User: The target is the hydrogenase maturation protease from Limimaricola sp.

Target sequence: MAATLAPDALILGIGNTLLQDDGIGVHLARALEAAPGGLRLRVVDGGTVGLSLLNEIETALPLVALDAMEMEAPPGTVCLFTGAAMDRQLLGRKTTAHEVALADLMQAASFAGRLPTRRALLAVQPAQTTWGLAPTADVAAAMPQALQLVLDKVREWRDGA

Starting minibinder: RLLRIEFSDEDDGVISYVNEAKIPSISELVDLFAQLWVRASGEDDEDLRRRAERARVRVERVR

All structures and binding effects discussed here are predictions, not measurements.

Binder Leu32, in the first helix, rests against target Ala73. Is Leu32Asn better, worse or a tie?

Advisor: Worse, by prediction, and the variant has no reliable placement on the target. A polar amide probably makes a poor partner for alanine's methyl group. Leu32 stays.

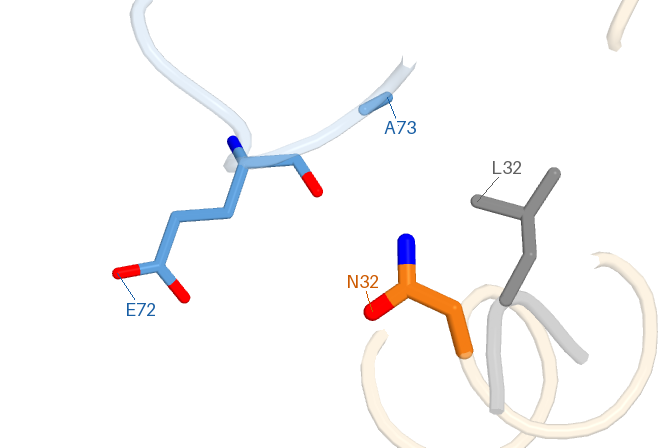
Leu32Asn, overlaid on the earlier pose, near target Glu72 and Ala73, with the old side chain gray, the new one orange and target residues blue. Dashes in these pictures mark polar contacts in a single prediction; a bond that most other predictions lack is treated as absent in the text.

User: Ser16, in the binder's second strand, hydrogen-bonds to the backbone of target Val78. My colleague thinks Ser16Tyr weakens binding. Do you agree?

Advisor: Yes, much weaker binding is predicted, with no dependable docking. This strand pairs with a target strand, likely leaving too little room for an aromatic ring. Ser16 is kept.

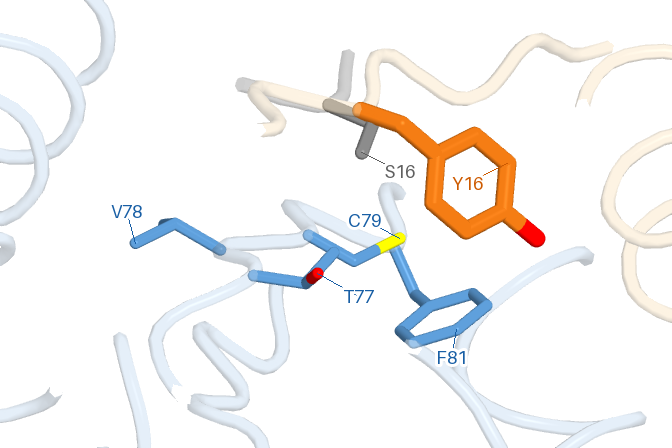
Ser16Tyr with target Thr77, Val78, Cys79 and Phe81.

User: On the same strand, Gly13 makes a backbone-to-backbone hydrogen bond with target Thr82. Should I worry about Gly13Ser?

Advisor: No, it should enhance binding. Serine keeps that bond and adds another to Thr82, while binder Arg39's backbone gains one to target Arg88. A small hydroxyl seems well matched to the threonine. Ser13 enters the working design.

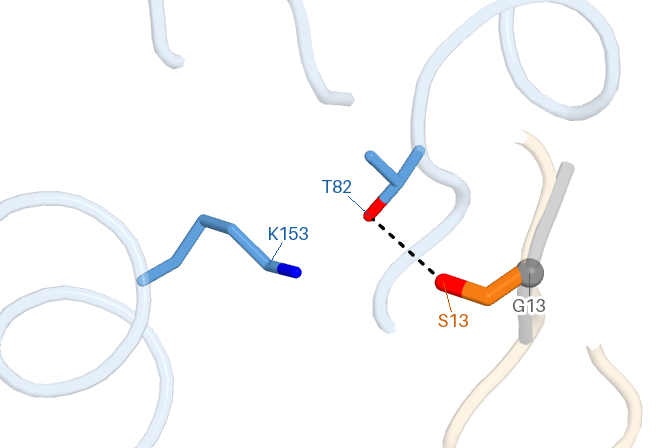
Gly13Ser with target Thr82 and Lys153.

User: Binder Val14 lies against target Phe81. Is Val14Leu expected to increase affinity?

Advisor: Yes, an increase is expected. Leucine reaches target Cys79 as well as Phe81, and binder Trp37 settles against target Ala85. Fuller hydrophobic packing apparently outweighs losing the bonds from binder Asp12 and Arg39 to target Arg88. Leu14 is carried forward.

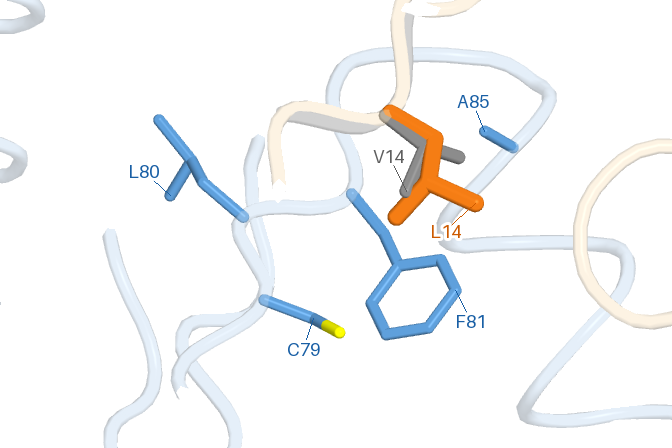
Val14Leu with target Cys79, Leu80, Phe81 and Ala85.

User: Binder Ser16 now only grazes target Val78 and Cys79. Might Ser16Glu bind more poorly?

Advisor: Yes, far poorer binding is expected, and the complex becomes uncertain. Together with tyrosine, this suggests a tight spot that rejects larger side chains, charged or not. Serine remains.

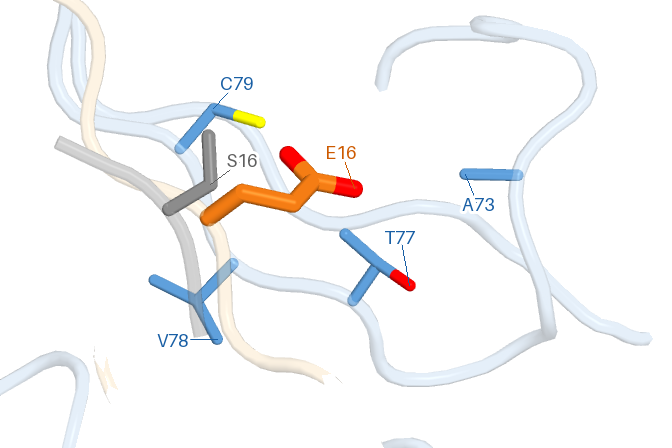
Ser16Glu, overlaid on the earlier pose, with target Ala73, Thr77, Val78 and Cys79.

User: Binder Ser13 hydrogen-bonds to target Thr82. How would you tag Ser13Leu: better, worse or tie?

Advisor: Much worse, as modelled. Leucine merely brushes target Leu80 and Thr82, and even the backbone bond disappears. Binder Asp12 regains its salt bridge to target Arg88 but loses its hydrogen bond to Ala84, and binder Trp37 and Arg51 lose packing. The bulk probably disturbs the strand pairing, so Ser13 stays.

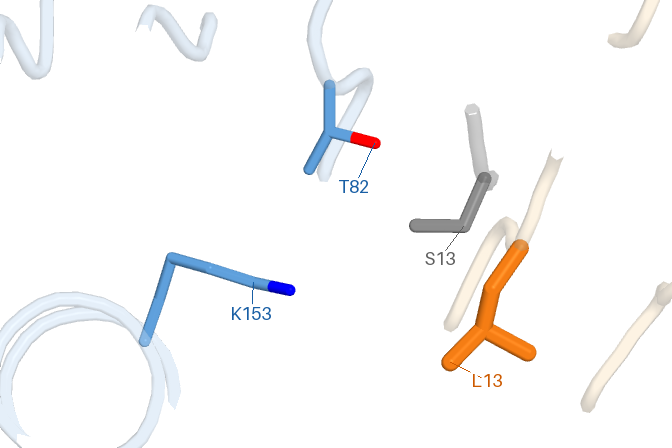
Ser13Leu with target Thr82 and Lys153.

User: Arg51, in the binder's second helix, leans on target Arg88 despite their like charges. Is my colleague right that Arg51Gln binds less well?

Advisor: Yes, according to the prediction. Glutamine makes no lasting contact with the target. Arginines can stack their flat ends together, and such packing may be worth more than the repulsion costs. Arg51 is retained.

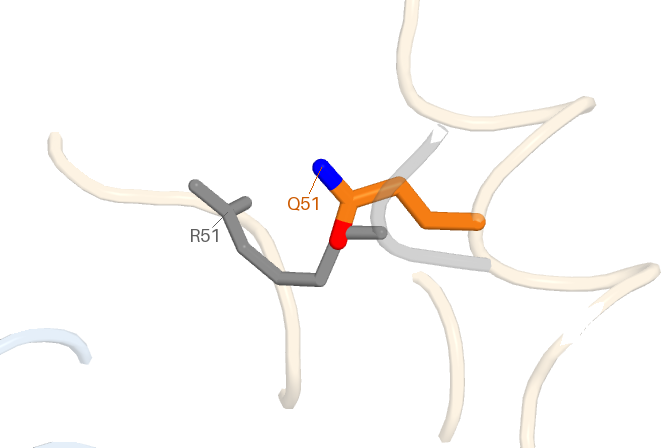
Arg51Gln, with the old binder overlaid on the new pose and no target residue near enough to draw.

User: Ser41, in a binder loop, hardly contacts target Leu91. Could Ser41Pro wreck binding?

Advisor: No, binding is predicted to improve. Proline packs against target Leu91 and Gly92, although binder Lys22 slips off target Pro74. The ring offers a nonpolar surface and may also stiffen the loop. Pro41 joins the working design.

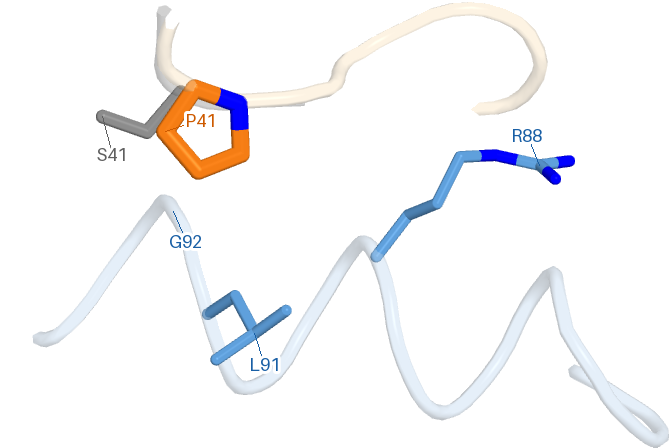
Ser41Pro with target Arg88, Leu91 and Gly92.

User: Binder Asp12 touches target Ala84 and hydrogen-bonds to its backbone. In the binder's loops, Lys22 packs and forms a salt bridge with target Asp138, and Arg39 sits near target Arg93. Should Asp12Glu, Lys22Arg and Arg39Ser together raise affinity?

Advisor: Yes, a gain is expected. Glu12 still touches target Ala84, bonds to the backbone of Ala85 and forms a salt bridge with Arg88. Arg22 keeps the Asp138 bridge and lies against target Pro74. Ser39 just skims Arg88 and removes a positive charge near Arg93. Longer reach and less repulsion could both help, but no single mutation can be credited. All three are kept.

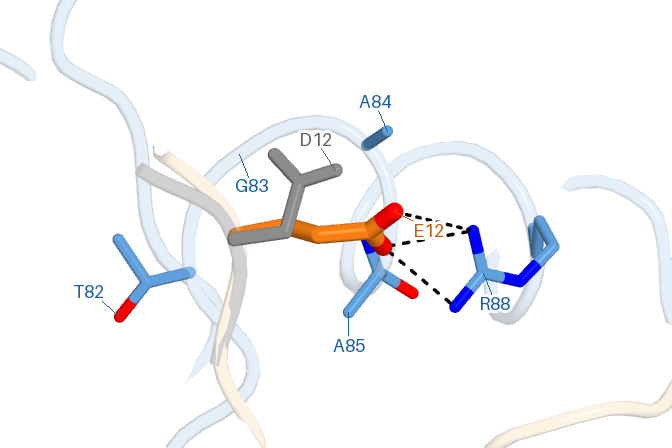
Asp12Glu with target Thr82, Gly83, Ala84, Ala85 and Arg88.

User: Binder Leu36, in the first helix, contacts target Met71 and Phe81, and its backbone bonds to Gln89. Might Leu36Arg bind more poorly?

Advisor: No, predicted binding is similar. Arginine keeps Met71 and hydrogen-bonds to Gln89, but leaves Phe81 and sits near positive target Arg93. Binder Phe33 also loses target Thr77. The polar contact may offset these costs. The working design keeps Leu36.

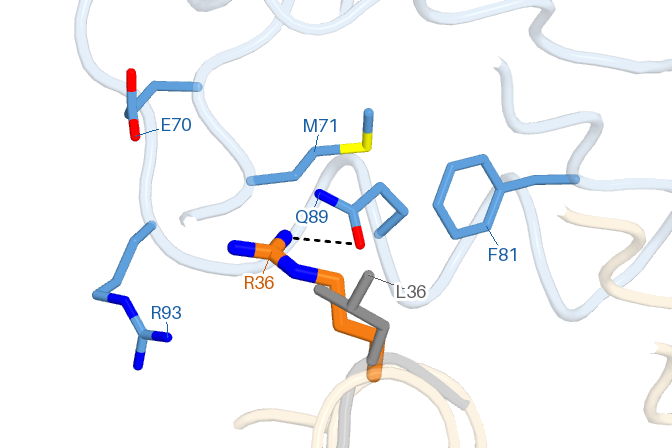
Leu36Arg with target Glu70, Met71, Phe81, Gln89 and Arg93.

User: Binder Glu12 engages target Ala84, Ala85 and Arg88. Is Glu12Arg better, worse or a tie?

Advisor: Far worse, by prediction. Arginine touches both alanines, but the hydrogen bond goes and the salt bridge becomes a meeting of like charges. Binder Trp37 and Ala40 lose Arg88, and Leu36 loses target Phe81. Repulsion probably unsettles the whole patch. Glu12 stays.

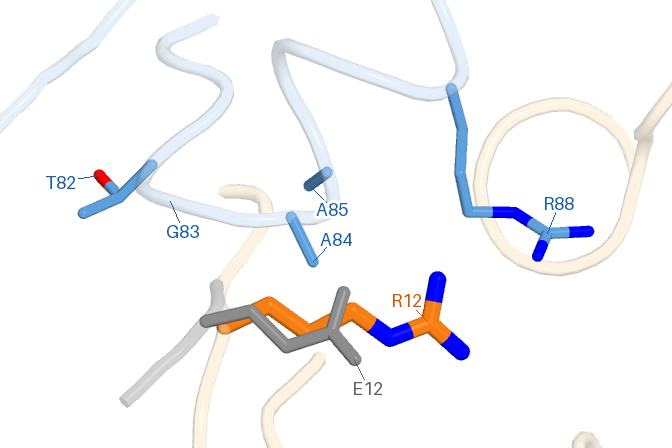
Glu12Arg with target Thr82, Gly83, Ala84, Ala85 and Arg88.

User: Binder Ser13 still hydrogen-bonds to target Thr82. My colleague expects Ser13Phe to weaken binding. What is your view?

Advisor: The prediction agrees, and the drop is large, with no trustworthy bound arrangement. Like leucine, phenylalanine lacks the hydroxyl and is probably too big for this site. Ser13 is retained.

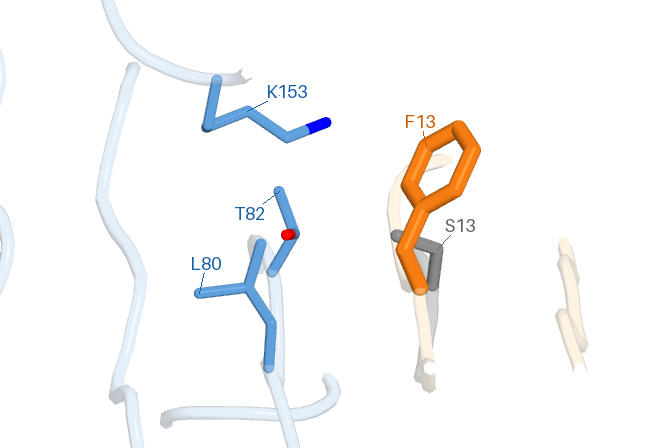
Ser13Phe, overlaid on the earlier pose, with target Leu80, Thr82 and Lys153.

User: Trp37, in the binder's first helix, covers target Ala85, and its backbone bonds to Arg88. Is Trp37Phe cause for concern?

Advisor: No, it seems to leave predicted binding alone. Both contacts survive, so a smaller aromatic ring appears sufficient. With no clear gain, Trp37 stays.

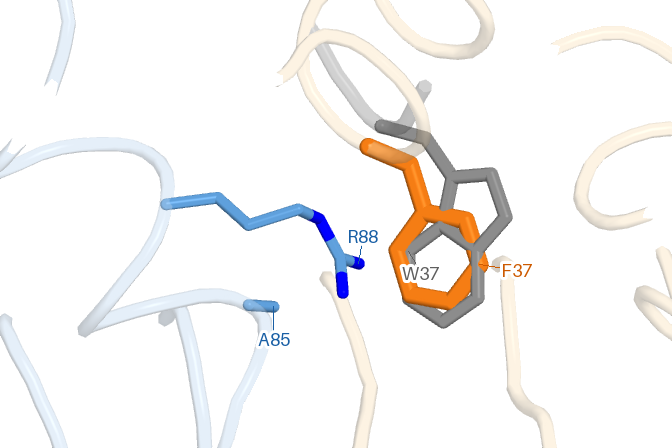
Trp37Phe with target Ala85 and Arg88.

User: Next along that helix, Val38 has only a glancing contact with target Arg88. Is Val38Ala expected to increase affinity?

Advisor: No, a large decrease is expected, and the binder's placement becomes uncertain. So slight a contact doesn't explain this, though valine may support the binder's own fold. Val38 is kept.

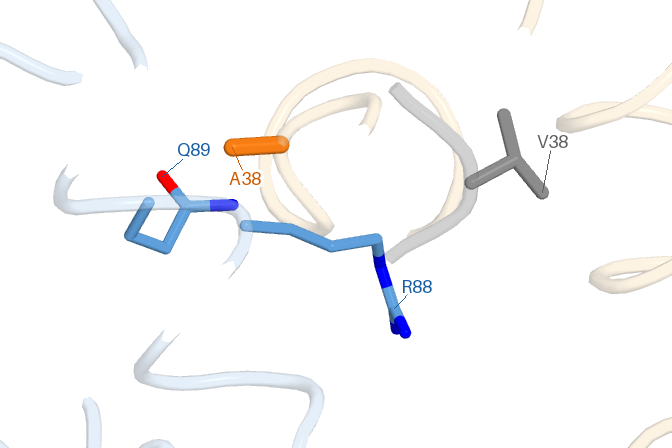
Val38Ala, overlaid on the earlier pose, with target Arg88 and Gln89.

User: Binder Arg51 rests against target Arg88. Might Arg51Lys bind more poorly?

Advisor: Yes, poorer binding is expected. Lysine has the same packing partner and the same charge, so the contacts alone give no explanation. Arginine's flat end may matter. Arg51 remains.

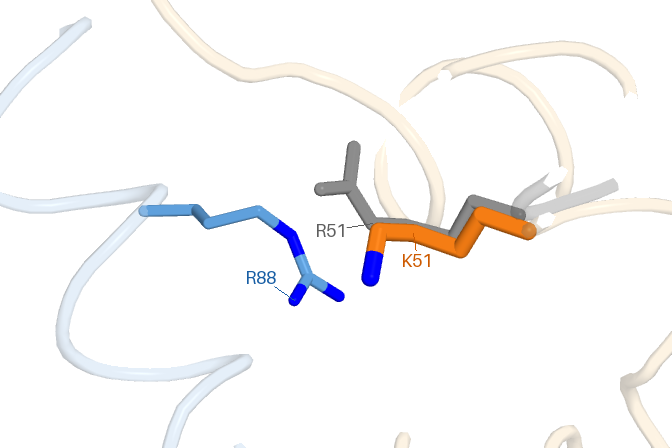
Arg51Lys with target Arg88.

User: Binder Leu14 sits against target Cys79 and Phe81. Would you call Leu14Met better, worse or a tie?

Advisor: A predicted tie. Methionine holds Phe81 but not Cys79, while binder Val18 loses target Thr77 and Leu36 loses Phe81. These losses cost surprisingly little, perhaps because methionine supplies similar hydrophobic bulk. Leu14 stays.

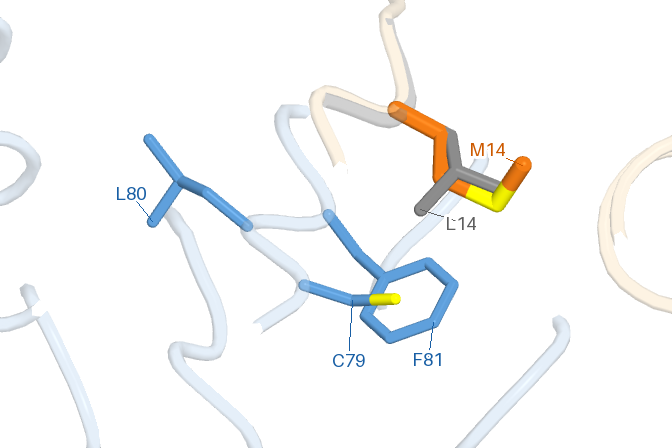
Leu14Met with target Cys79, Leu80 and Phe81.

User: Val18, on the binder's second strand, touches target Pro74 and Thr77. Is it true, as my colleague thinks, that Val18Ala binds less well?

Advisor: Yes, that is the prediction. Alanine retains Thr77 but falls short of Pro74. Valine's branches likely fill this space better and also favor a strand, and Val18 is kept.

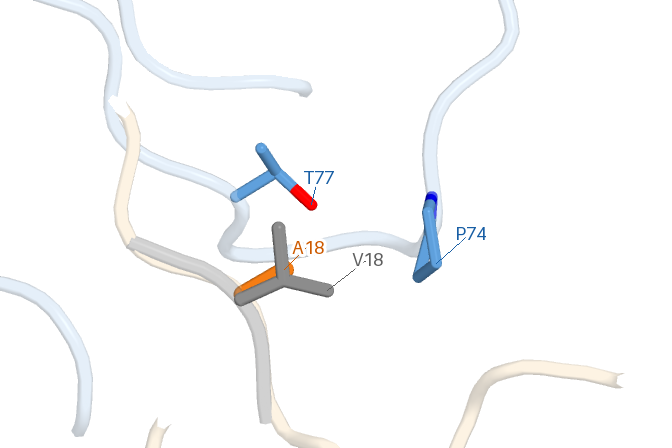
Val18Ala with target Pro74 and Thr77.

User: Ala40, in a binder loop, nestles against target Arg88. Should I worry about Ala40Glu?

Advisor: Yes, binding is predicted to worsen. Glutamate still packs there but forms no salt bridge. It may pay for shedding water without gaining a charged partner. Ala40 stays.

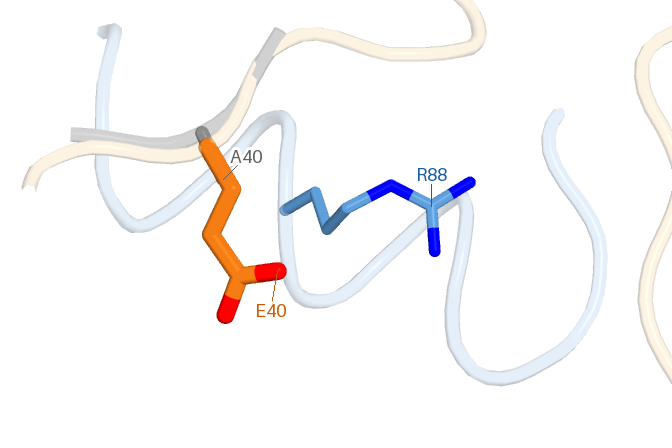
Ala40Glu with target Arg88.

User: Binder Arg51 still packs beside target Arg88. Is Arg51Ser expected to increase affinity?

Advisor: No, a large decrease is expected. Serine has no stable target contact, binder Ala40 loses Arg88, and Pro41 loses target Leu91. With glutamine and lysine also worse, arginine's length and shape together may brace this region. Arg51 is retained.

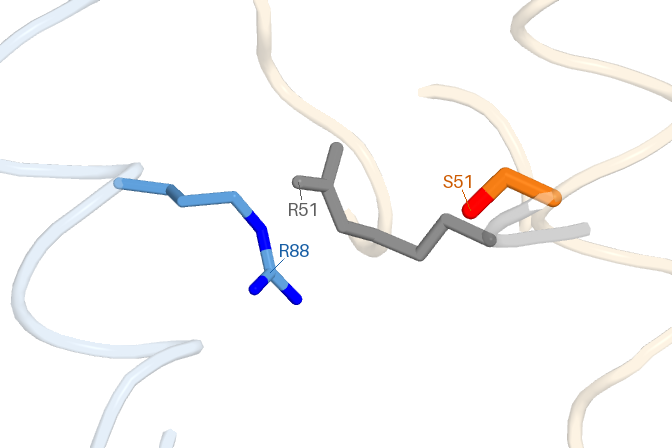
Arg51Ser with target Arg88.

User: Which design is best overall, and what does this target want?

Advisor: The best carries Asp12Glu, Gly13Ser, Val14Leu, Lys22Arg, Arg39Ser and Ser41Pro. It is predicted to bind far better than the start, with a confidently modelled interface.

Its sequence is: RLLRIEFSDEDESLISYVNEARIPSISELVDLFAQLWVSAPGEDDEDLRRRAERARVRVERVR

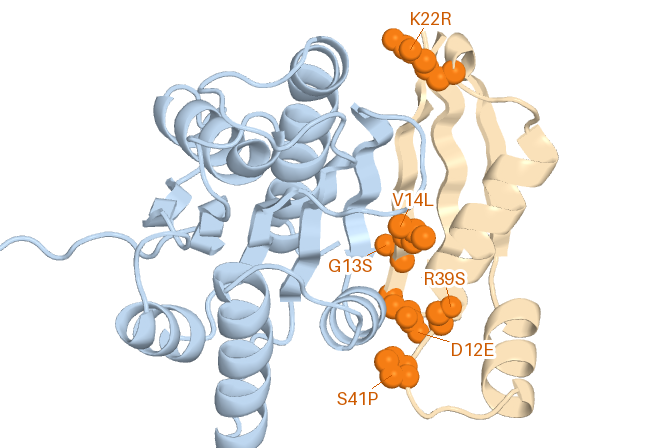
The whole final complex, with the target pale blue, the binder pale orange and side chains that differ from the start as orange spheres.

The predictions favor a binder strand whose Ser13, Ile15 and Tyr17 pair by their backbones with target Thr82, Leu80 and Val78. Binder positions 13 and 16 do best with a small serine. Position 14 suits leucine or methionine against target Phe81, and position 18 suits valine against Pro74 and Thr77. Binder Leu2 and Tyr17 also cover target Gln145, and Tyr17 reaches Leu149, though neither was varied.

In the binder's first helix and the loop after it, the predictions favor leucine at 32 against target Ala73, an aromatic at 37 over Ala85, valine at 38, alanine at 40, and proline at 41 against Leu91 and Gly92. Position 36 accepts leucine or arginine. The preferred charges are an acid at binder position 12 for target Arg88, a base at 22 for target Asp138, and arginine specifically at 51.

They disfavor bulk at binder positions 13 and 16, a positive charge at 12, asparagine at 32, glutamate at 40, and trimming the side chains at 18, 38 or 51.